# Fitting a nanobody to a mixed aromatic and polar site on Globicatella glutaredoxin

How do you cover an exposed tryptophan and its greasy neighbors without stranding the polar groups beside them? That is the problem at this site on glutaredoxin from Globicatella, where aromatic rings and prolines share a surface with glutamines and glutamates. Burying the carbon is generally favorable, but any polar group taken away from water needs a new partner.

The structures here are computer models, and every effect on binding is a prediction made from them, with nothing measured.

Target sequence: MSVYKLYYDSKDAVSQKFIDELEAQGVEYEKVDVSESEANRQEFEAFKARRMEFEPFKQWGQSGLPAVLLPNNRIIFELIDLNGTSCSLTPRD

Starting nanobody (VHH) sequence: QLQLVESGGGLVQAGGSMRLSCAASRNIITYSMGWHRQAPGKQRELVAKITTAGIEYADSVKGRFTISRDNTKNTVYLQMNSLKVEDTAVYYCAAMKFYSPREYWGQGTQVTVSS

The predicted pose of the binder on its target:
């Protein structure tokens, strides 16, 4: 089964909060830092271009980073959704 | 749920000024906030927004409109100066929480600029 994948920008302070949360959960994950290389940037841009979940970010001029791709193909954008309690039937907001 | 309520719209003569307000139902410090407008028969368009990257204005309103926010009052403002007939539209307050794809919209307030 694939591992979690964290797309992030190391220049963005919020990125460390996502890293800290993933480390606290003890999950195996792959880091894709878009500031580390052009290859990483292109990987993220290709992912962003094919996933509809990024449309609001595009409309608001936001990067959509950080983003966590789960093994089940869901994308998590918010720290609270990495917590098990965010899987409740409560609407996202 | 974040609820947004616009106020301050109405009728104004060309060349005049008007200030719109958007009251939020909760703290907005972690939200990007913005104003959009929709004229009859046209697509909704961005007017101004405040995001983590800063403030952005549509070219058609630069130098005439100013967006601001007061986090202590959970309110966003749009100061509109040197109004033109083409500014006539329904103005909507909108928000997107930081790092979340969910958008919130108000019901809109009508601004009518008469010549």
């Amino acid at each position: 089964m694939s591992v979690y994948k964290l797309y992030y920008d190391s220049k963005d302070a919020v990125s460390q909060k996502f890293i800290d949360e993933l480390e606290a959960q003890g999950v195996e994950y792959e880091k894709v830092d878009v500031s580390e290389s052009e290859a990483n940037r292109q990987e993220f841009e290709a992912f962003k271009a094919r996933r509809m979940e990024f449309e609001p970010f595009k409309q608001w001029g936001q990067s959509g980073l950080p983003a966590v791709l789960l093994p089940n193909n869901r994308i998590i954008f918010e720290l609270i959704d990495l917590n098990g309690t965010s899987c409740s039937l409560t609407p996202r907001d | 749920q974040l609820q947004l309520v616009e106020s301050g719209g109405g009728l104004v003569q060309a060349g005049g000024s008007m200030r719109l307000s958007c009251a939020a139902s909760r703290n907005i410090i972690t939200y990007s906030m913005g104003w959009h407008r929709q004229a009859p028969g046209k697509q909704r368009e961005l007017v101004a927004k405040i995001t983590t990257a800063g403030i952005e204005y549509a070219d058609s309103v630069k130098g005439r409109f100013t967006i601001s926010r007061d986090n202590t009052k959970n309110t966003v403002y749009l100061q509109m100066n040197s109004l033109k007939v083409e500014d006539t539209a329904v103005y909507y307050c909108a928000a997107m929480k930081f790092y979340s794809p969910r958008e919130y919209w108000g019901q809109g307030t009508q601004v009518t600029v008469s010549s």

Numbering runs sequentially along each chain and follows no antibody scheme. At the start, target W60 is surrounded by binder S32 in CDR1, H36 in the framework, K49 in CDR2, and A94, M96 and E103 in CDR3. Elsewhere in CDR3, Y99 lies against target V14 and P66, S100 hydrogen-bonds to target E78, and P101 rests on target P56, F57 and F77. Each mutant is made from, and compared with, the working design, meaning the best-ranked sequence so far.

## 1. M33F/S100H

M33F/S100H reduces predicted binding. Binder M33, in CDR1, only grazes target W60, while S100 sits against target E78 and hydrogen-bonds to it. The mutant cannot be placed reliably, so its contacts are unknown. A histidine ring may fit poorly where a small hydroxyl reaches the carboxylate, but the phenylalanine could also be responsible.

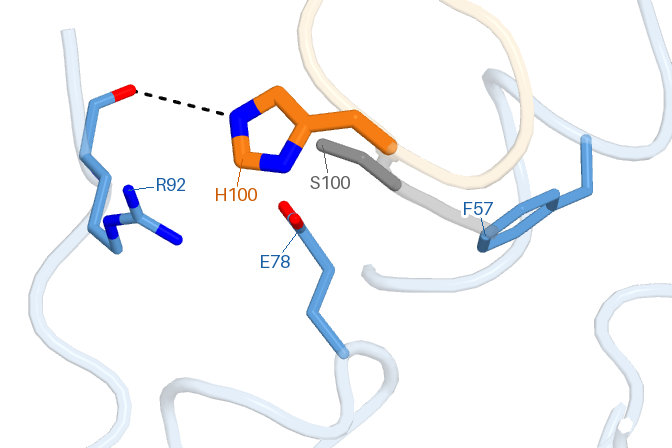
S100H near target F57, E78 and R92, with the old side chain in gray, the new one in orange and target residues in blue. Dashes in these pictures mark polar contacts in a single prediction; the text goes by what most predictions agree on, which may be fewer bonds.

## 2. S32V/Y99I

With S32V/Y99I, the nanobody ranks worse. Binder S32 touches target W60 and hydrogen-bonds to target Q62, a bond that valine's side chain cannot make. Isoleucine meanwhile puts a branched chain where the Y99 ring meets target V14 and P66. No trustworthy bound model emerges, and the two effects cannot be separated.

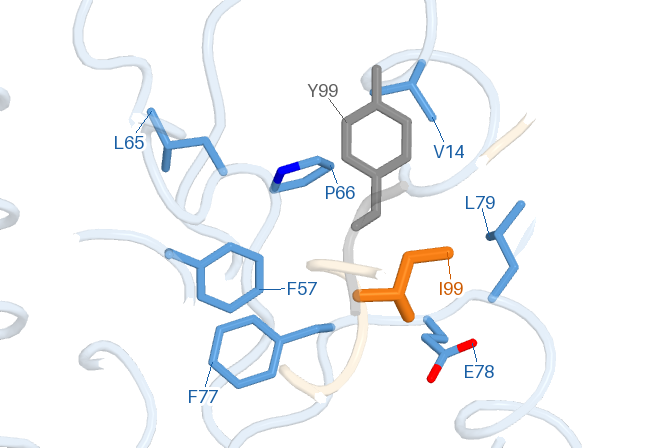
Y99I overlaid on the earlier design's pose, near target V14, L65, P66 and F77.

## 3. S32T

S32T leaves predicted binding essentially unchanged. Threonine still contacts target W60, but the hydrogen bond to target Q62 disappears, as does the packing of binder K49 against the tryptophan. Perhaps the added methyl compensates, though the contacts do not show how. The working design keeps serine.

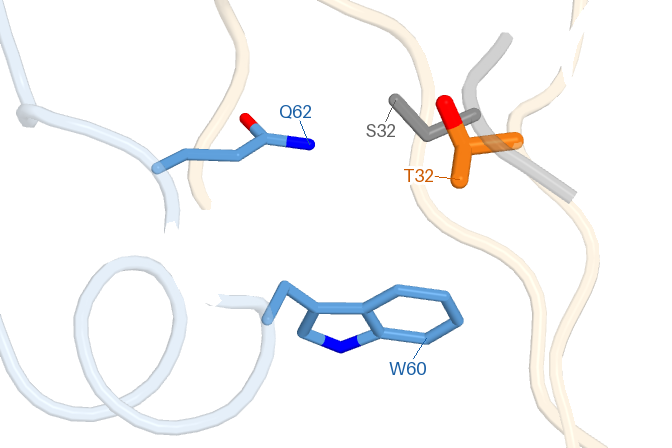
S32T beside target W60 and Q62.

## 4. G34Y

The G34Y mutant ranks far worse. Binder G34, in CDR1, lies just within reach of target W60, and with tyrosine there the complex has no dependable arrangement. Glycine has no side chain, so a plausible reading is that the new ring takes up room needed by the tryptophan or by neighboring binder residues.

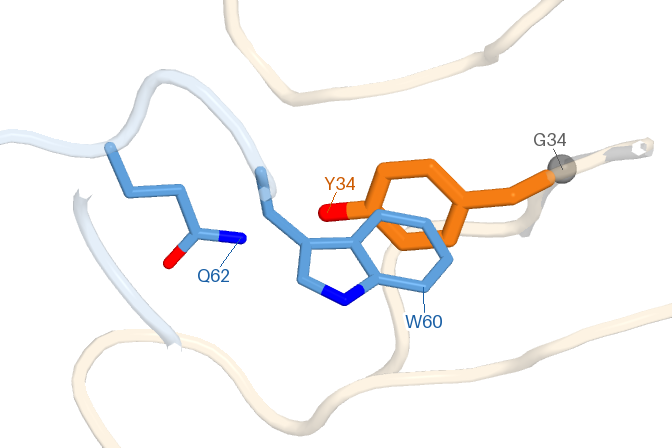
G34Y superimposed on the earlier design's pose, with target W60 and Q62.

## 5. S100D/R102E

S100D/R102E lowers predicted binding. Both CDR3 positions face acids: S100 bonds to target E78, and R102 brushes target D93. The mutant's placement is uncertain, but adding carboxylates beside carboxylates suggests charge repulsion. Either replacement, or both, could account for the loss.

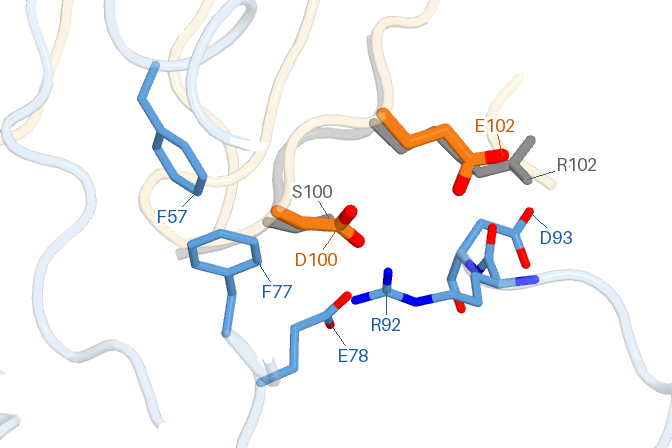
S100D/R102E laid onto the earlier design's pose, near target E78, R92 and D93.

## 6. S32R/Y99F

Combining S32R with Y99F gives a worse ranking. Arginine brings a long, charged chain to the serine's place beside target W60 and Q62. Phenylalanine retains the ring that faces target V14 and P66 but drops its hydroxyl. The arginine is the larger chemical change, yet without a reliable model or separate mutants I can't pin the result on it.

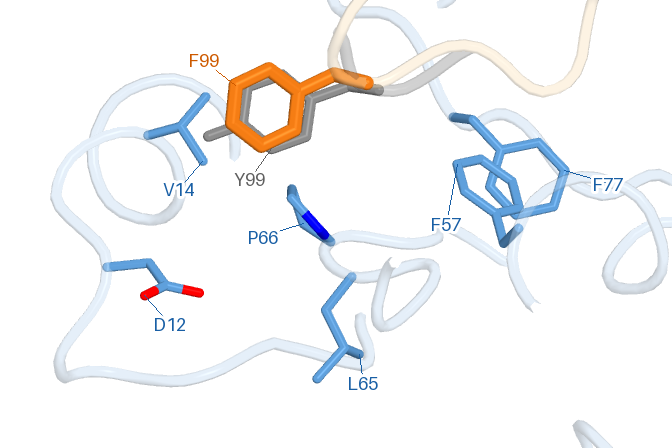
Y99F with target D12, V14, L65 and P66 among the residues around it.

## 7. K49Y

K49Y ranks about level with the working design. The binder's lysine lies along target W60 and hydrogen-bonds to its backbone, whereas tyrosine keeps only the packing. Aromatic contact may make up for the missing bond, which appears dispensable in this setting. The replacement is not carried forward.

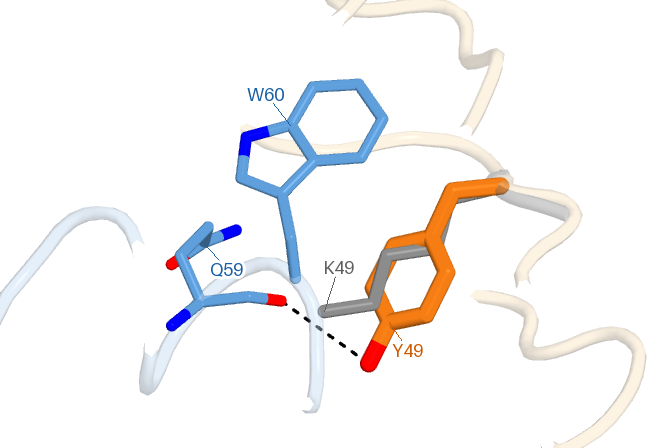
K49Y near target Q59 and W60, with the old binder laid onto the new pose.

## 8. S32T/R102G

For S32T/R102G, predicted binding is reduced. The original residues contact target W60 and Q62 (binder S32) and, faintly, target D93 (binder R102), and the new contacts cannot be assigned. Since S32T alone is neutral, suspicion falls on R102G or on the combination. Glycine may make CDR3 too flexible to hold its neighbors in position.

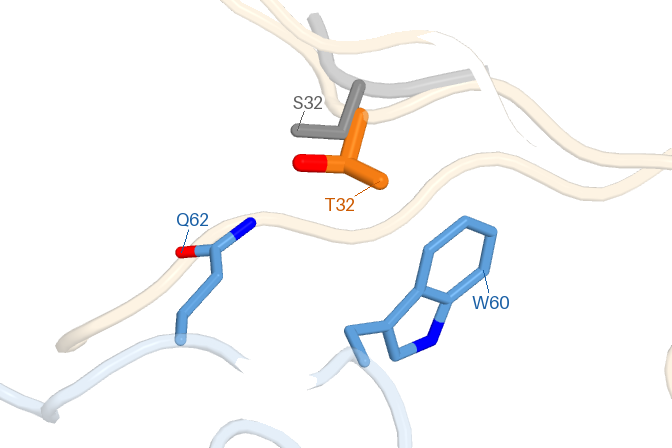
S32T placed on the earlier design's pose, next to target W60 and Q62.

## 9. S32G/P101L

S32G/P101L ranks worse. Glycine removes the binder side chain that meets target W60 and Q62. Leucine replaces a proline that both restrains the CDR3 backbone and nestles against target P56, F57 and F77. It is still hydrophobic, so shape or rigidity may matter, but the bound geometry is unresolved and either replacement could be at fault.

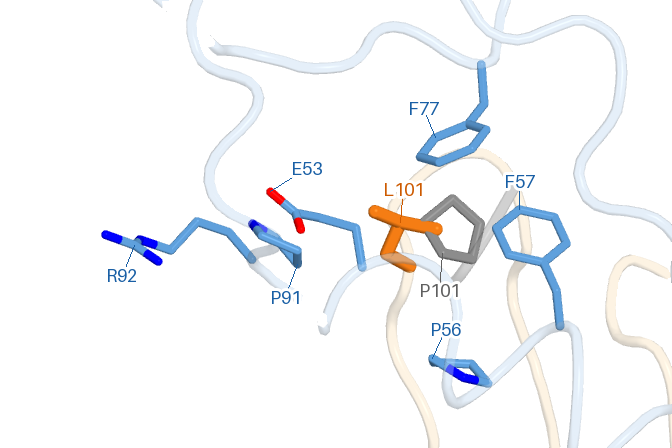
P101L facing target E53, P56, F57 and F77.

## 10. M96L/F98L

M96L/F98L improves predicted binding. Binder M96 spreads across target P56, F57, W60 and Q62, while leucine confines itself to P56 and W60. Binder F98 has no consistent partner, and L98 only skims target Q62. Nearby, the backbone of binder Y99 gains a hydrogen bond to Q62, and binder E103 stops packing against W60.

A narrower set of contacts can therefore accompany a better rank. The less flexible leucine at 96 may fit at lower cost, or the change at 98 may let the loop settle differently. Both replacements enter the working design.

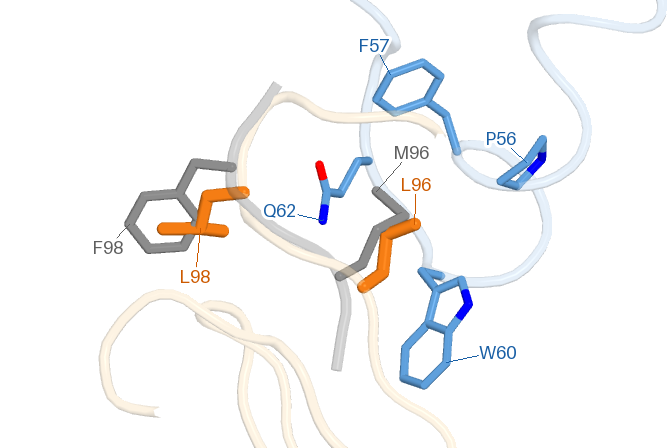
M96L/F98L with target P56, F57, W60 and Q62.

## 11. R26Y/Y99I

Adding R26Y/Y99I sharply reduces predicted binding. Binder R26, in CDR1, has no lasting contact with the target, whereas Y99 now touches target V14 and bonds through its backbone to target Q62. The mutant yields no credible complex. Both mutants containing Y99I lose ground, which hints that a β-branched residue suits this spot poorly, although neither tests it alone.

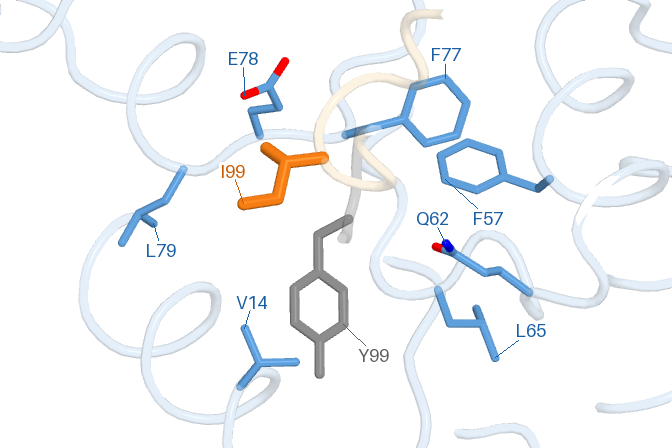
Y99I mapped onto the earlier design's pose, near target V14, Q62, L65 and F77.

## 12. S100R

S100R ranks far worse. On paper, arginine could turn the serine's hydrogen bond with target E78 into a salt bridge, but no well-defined complex is obtained. The position may be too tight for a long side chain, which would also fit the earlier mutant containing histidine. Complementary charge helps only when the geometry allows it.

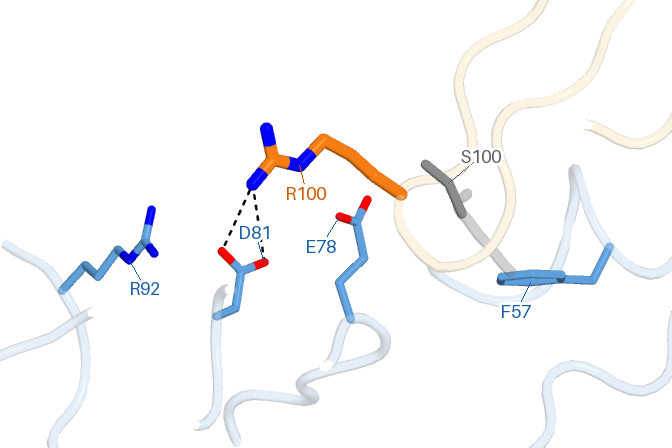
S100R among target F57, E78, D81 and R92.

## 13. G34F

With G34F, predicted binding is greatly reduced. The glycine's slight contact with target W60 again gives way to a model too uncertain to read. Phenylalanine fares much as tyrosine does, so the likely trouble is the bulk of the ring, with or without a hydroxyl.

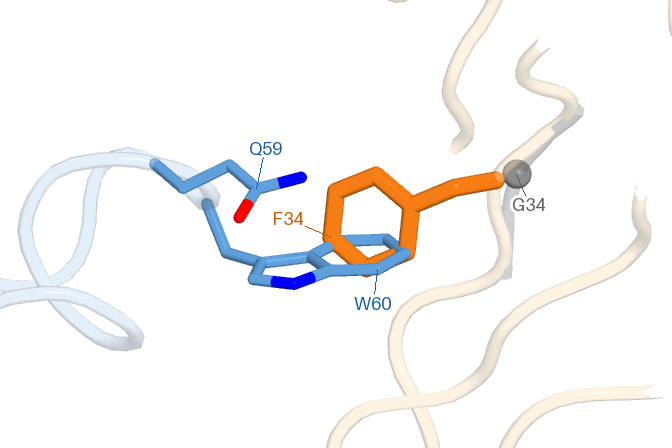
G34F overlaid on the earlier design's pose, beside target Q59 and W60.

## 14. L96Y

The L96Y mutant ranks much worse. Binder L96 fits against target P56 and W60, and the tyrosine version finds no convincing placement. Methionine and leucine are both accommodated here, which suggests a space that accepts an aliphatic chain but not a broad, rigid ring with a polar tip.

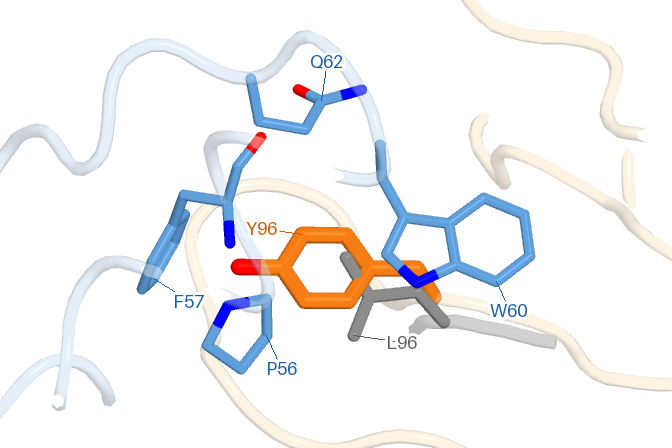
L96Y alongside target P56, F57, W60 and Q62.

## 15. S32L/R102S

S32L/R102S ranks better. In the working design, binder S32 touches target W60 but no longer bonds to target Q62, and leucine reaches both residues. Binder R102, by now resting against target D93, becomes a serine that lightly contacts target E78. Binder K97 gains a salt bridge to E78, while the Y99 backbone loses its bond to Q62.

The gain could come from fuller coverage around the tryptophan, from a CDR3 adjustment that permits the salt bridge, or from both. The pair is carried forward.

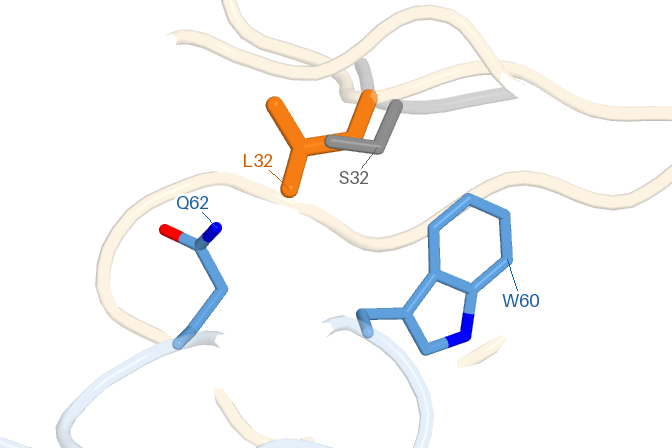
S32L next to target W60 and Q62.

## 16. L32N

With L32N, predicted binding is improved. Asparagine keeps the contact with target W60 and exchanges leucine's packing against target Q62 for a hydrogen bond. Binder T52, in CDR2, also gains a bond to Q62, while binder K49 loses its packing against W60.

The two side chains are similar in size, so the benefit probably comes from giving the glutamine a polar partner while still covering the ring. N32 joins the working design.

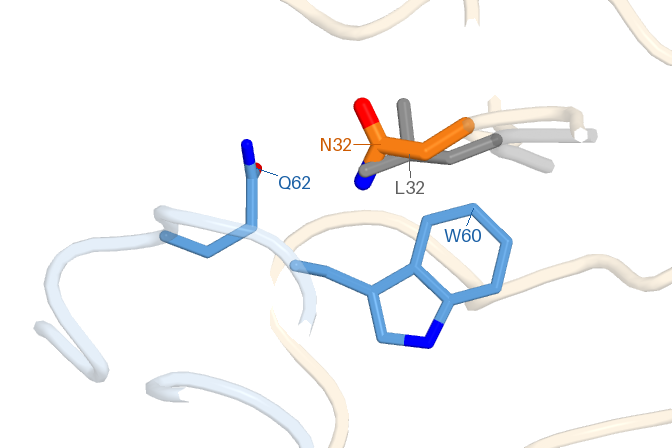
L32N with target W60 and Q62.

## 17. L96H/P101E

L96H/P101E strongly reduces predicted binding. Between them, binder L96 and P101 cover target P56, F57, W60 and F77, the nonpolar center of the site. The mutant's contacts cannot be trusted, but burying an imidazole and a carboxylate there would be expected to cost hydration with little return. How much each contributes is unknown, and neither is kept.

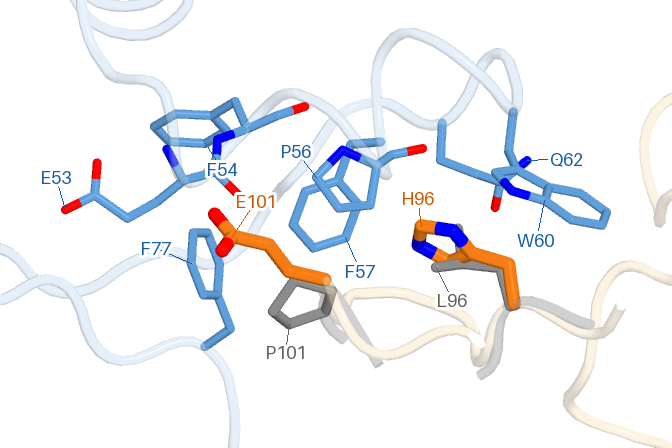
L96H/P101E superimposed on the earlier design's pose, near target E53, P56, F57, W60 and F77.

## The best design and what this target wants

The best design overall is mutant 16, which differs from the start by S32N/M96L/F98L/R102S. It ranks far better than the starting nanobody, although its interface is predicted with only moderate confidence.

Final sequence: QLQLVESGGGLVQAGGSMRLSCAASRNIITYNMGWHRQAPGKQRELVAKITTAGIEYADSVKGRFTISRDNTKNTVYLQMNSLKVEDTAVYYCAALKLYSPSEYWGQGTQVTVSS

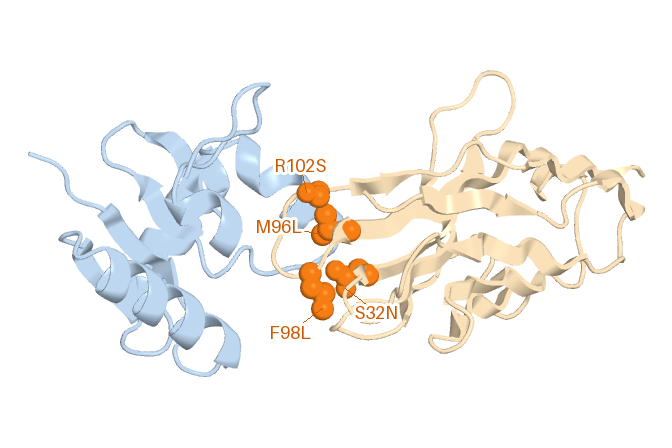
The whole final complex, with the target in pale blue, the binder in pale orange and side chains that differ from the start as orange spheres.

The predictions favor compact, nonpolar side chains over target P56, F57, W60 and F77, supplied here by binder A94, L96 and P101. They also favor keeping glycine at binder position 34 and, less certainly, the Y99 ring against target V14.

Around that center, they favor well-placed polar partners. Binder N32 and T52 hydrogen-bond to target Q62, while the small hydroxyl of S100 and the charge of K97 engage target E78. Binder E103 bonds to target W60, and K49 to the backbone of target Q59, though tyrosine at 49 is tolerated in the starting design. Of the retained replacements, only the asparagine shows its benefit in a single-replacement mutant.

The clearest things to avoid are aromatic rings at binder position 34, tyrosine at 96 and arginine at 100. Paired replacements also argue, more tentatively, against isoleucine at 99, glycine at 102, acids facing target E78 and D93, and polar or charged side chains at binder positions 96 and 101.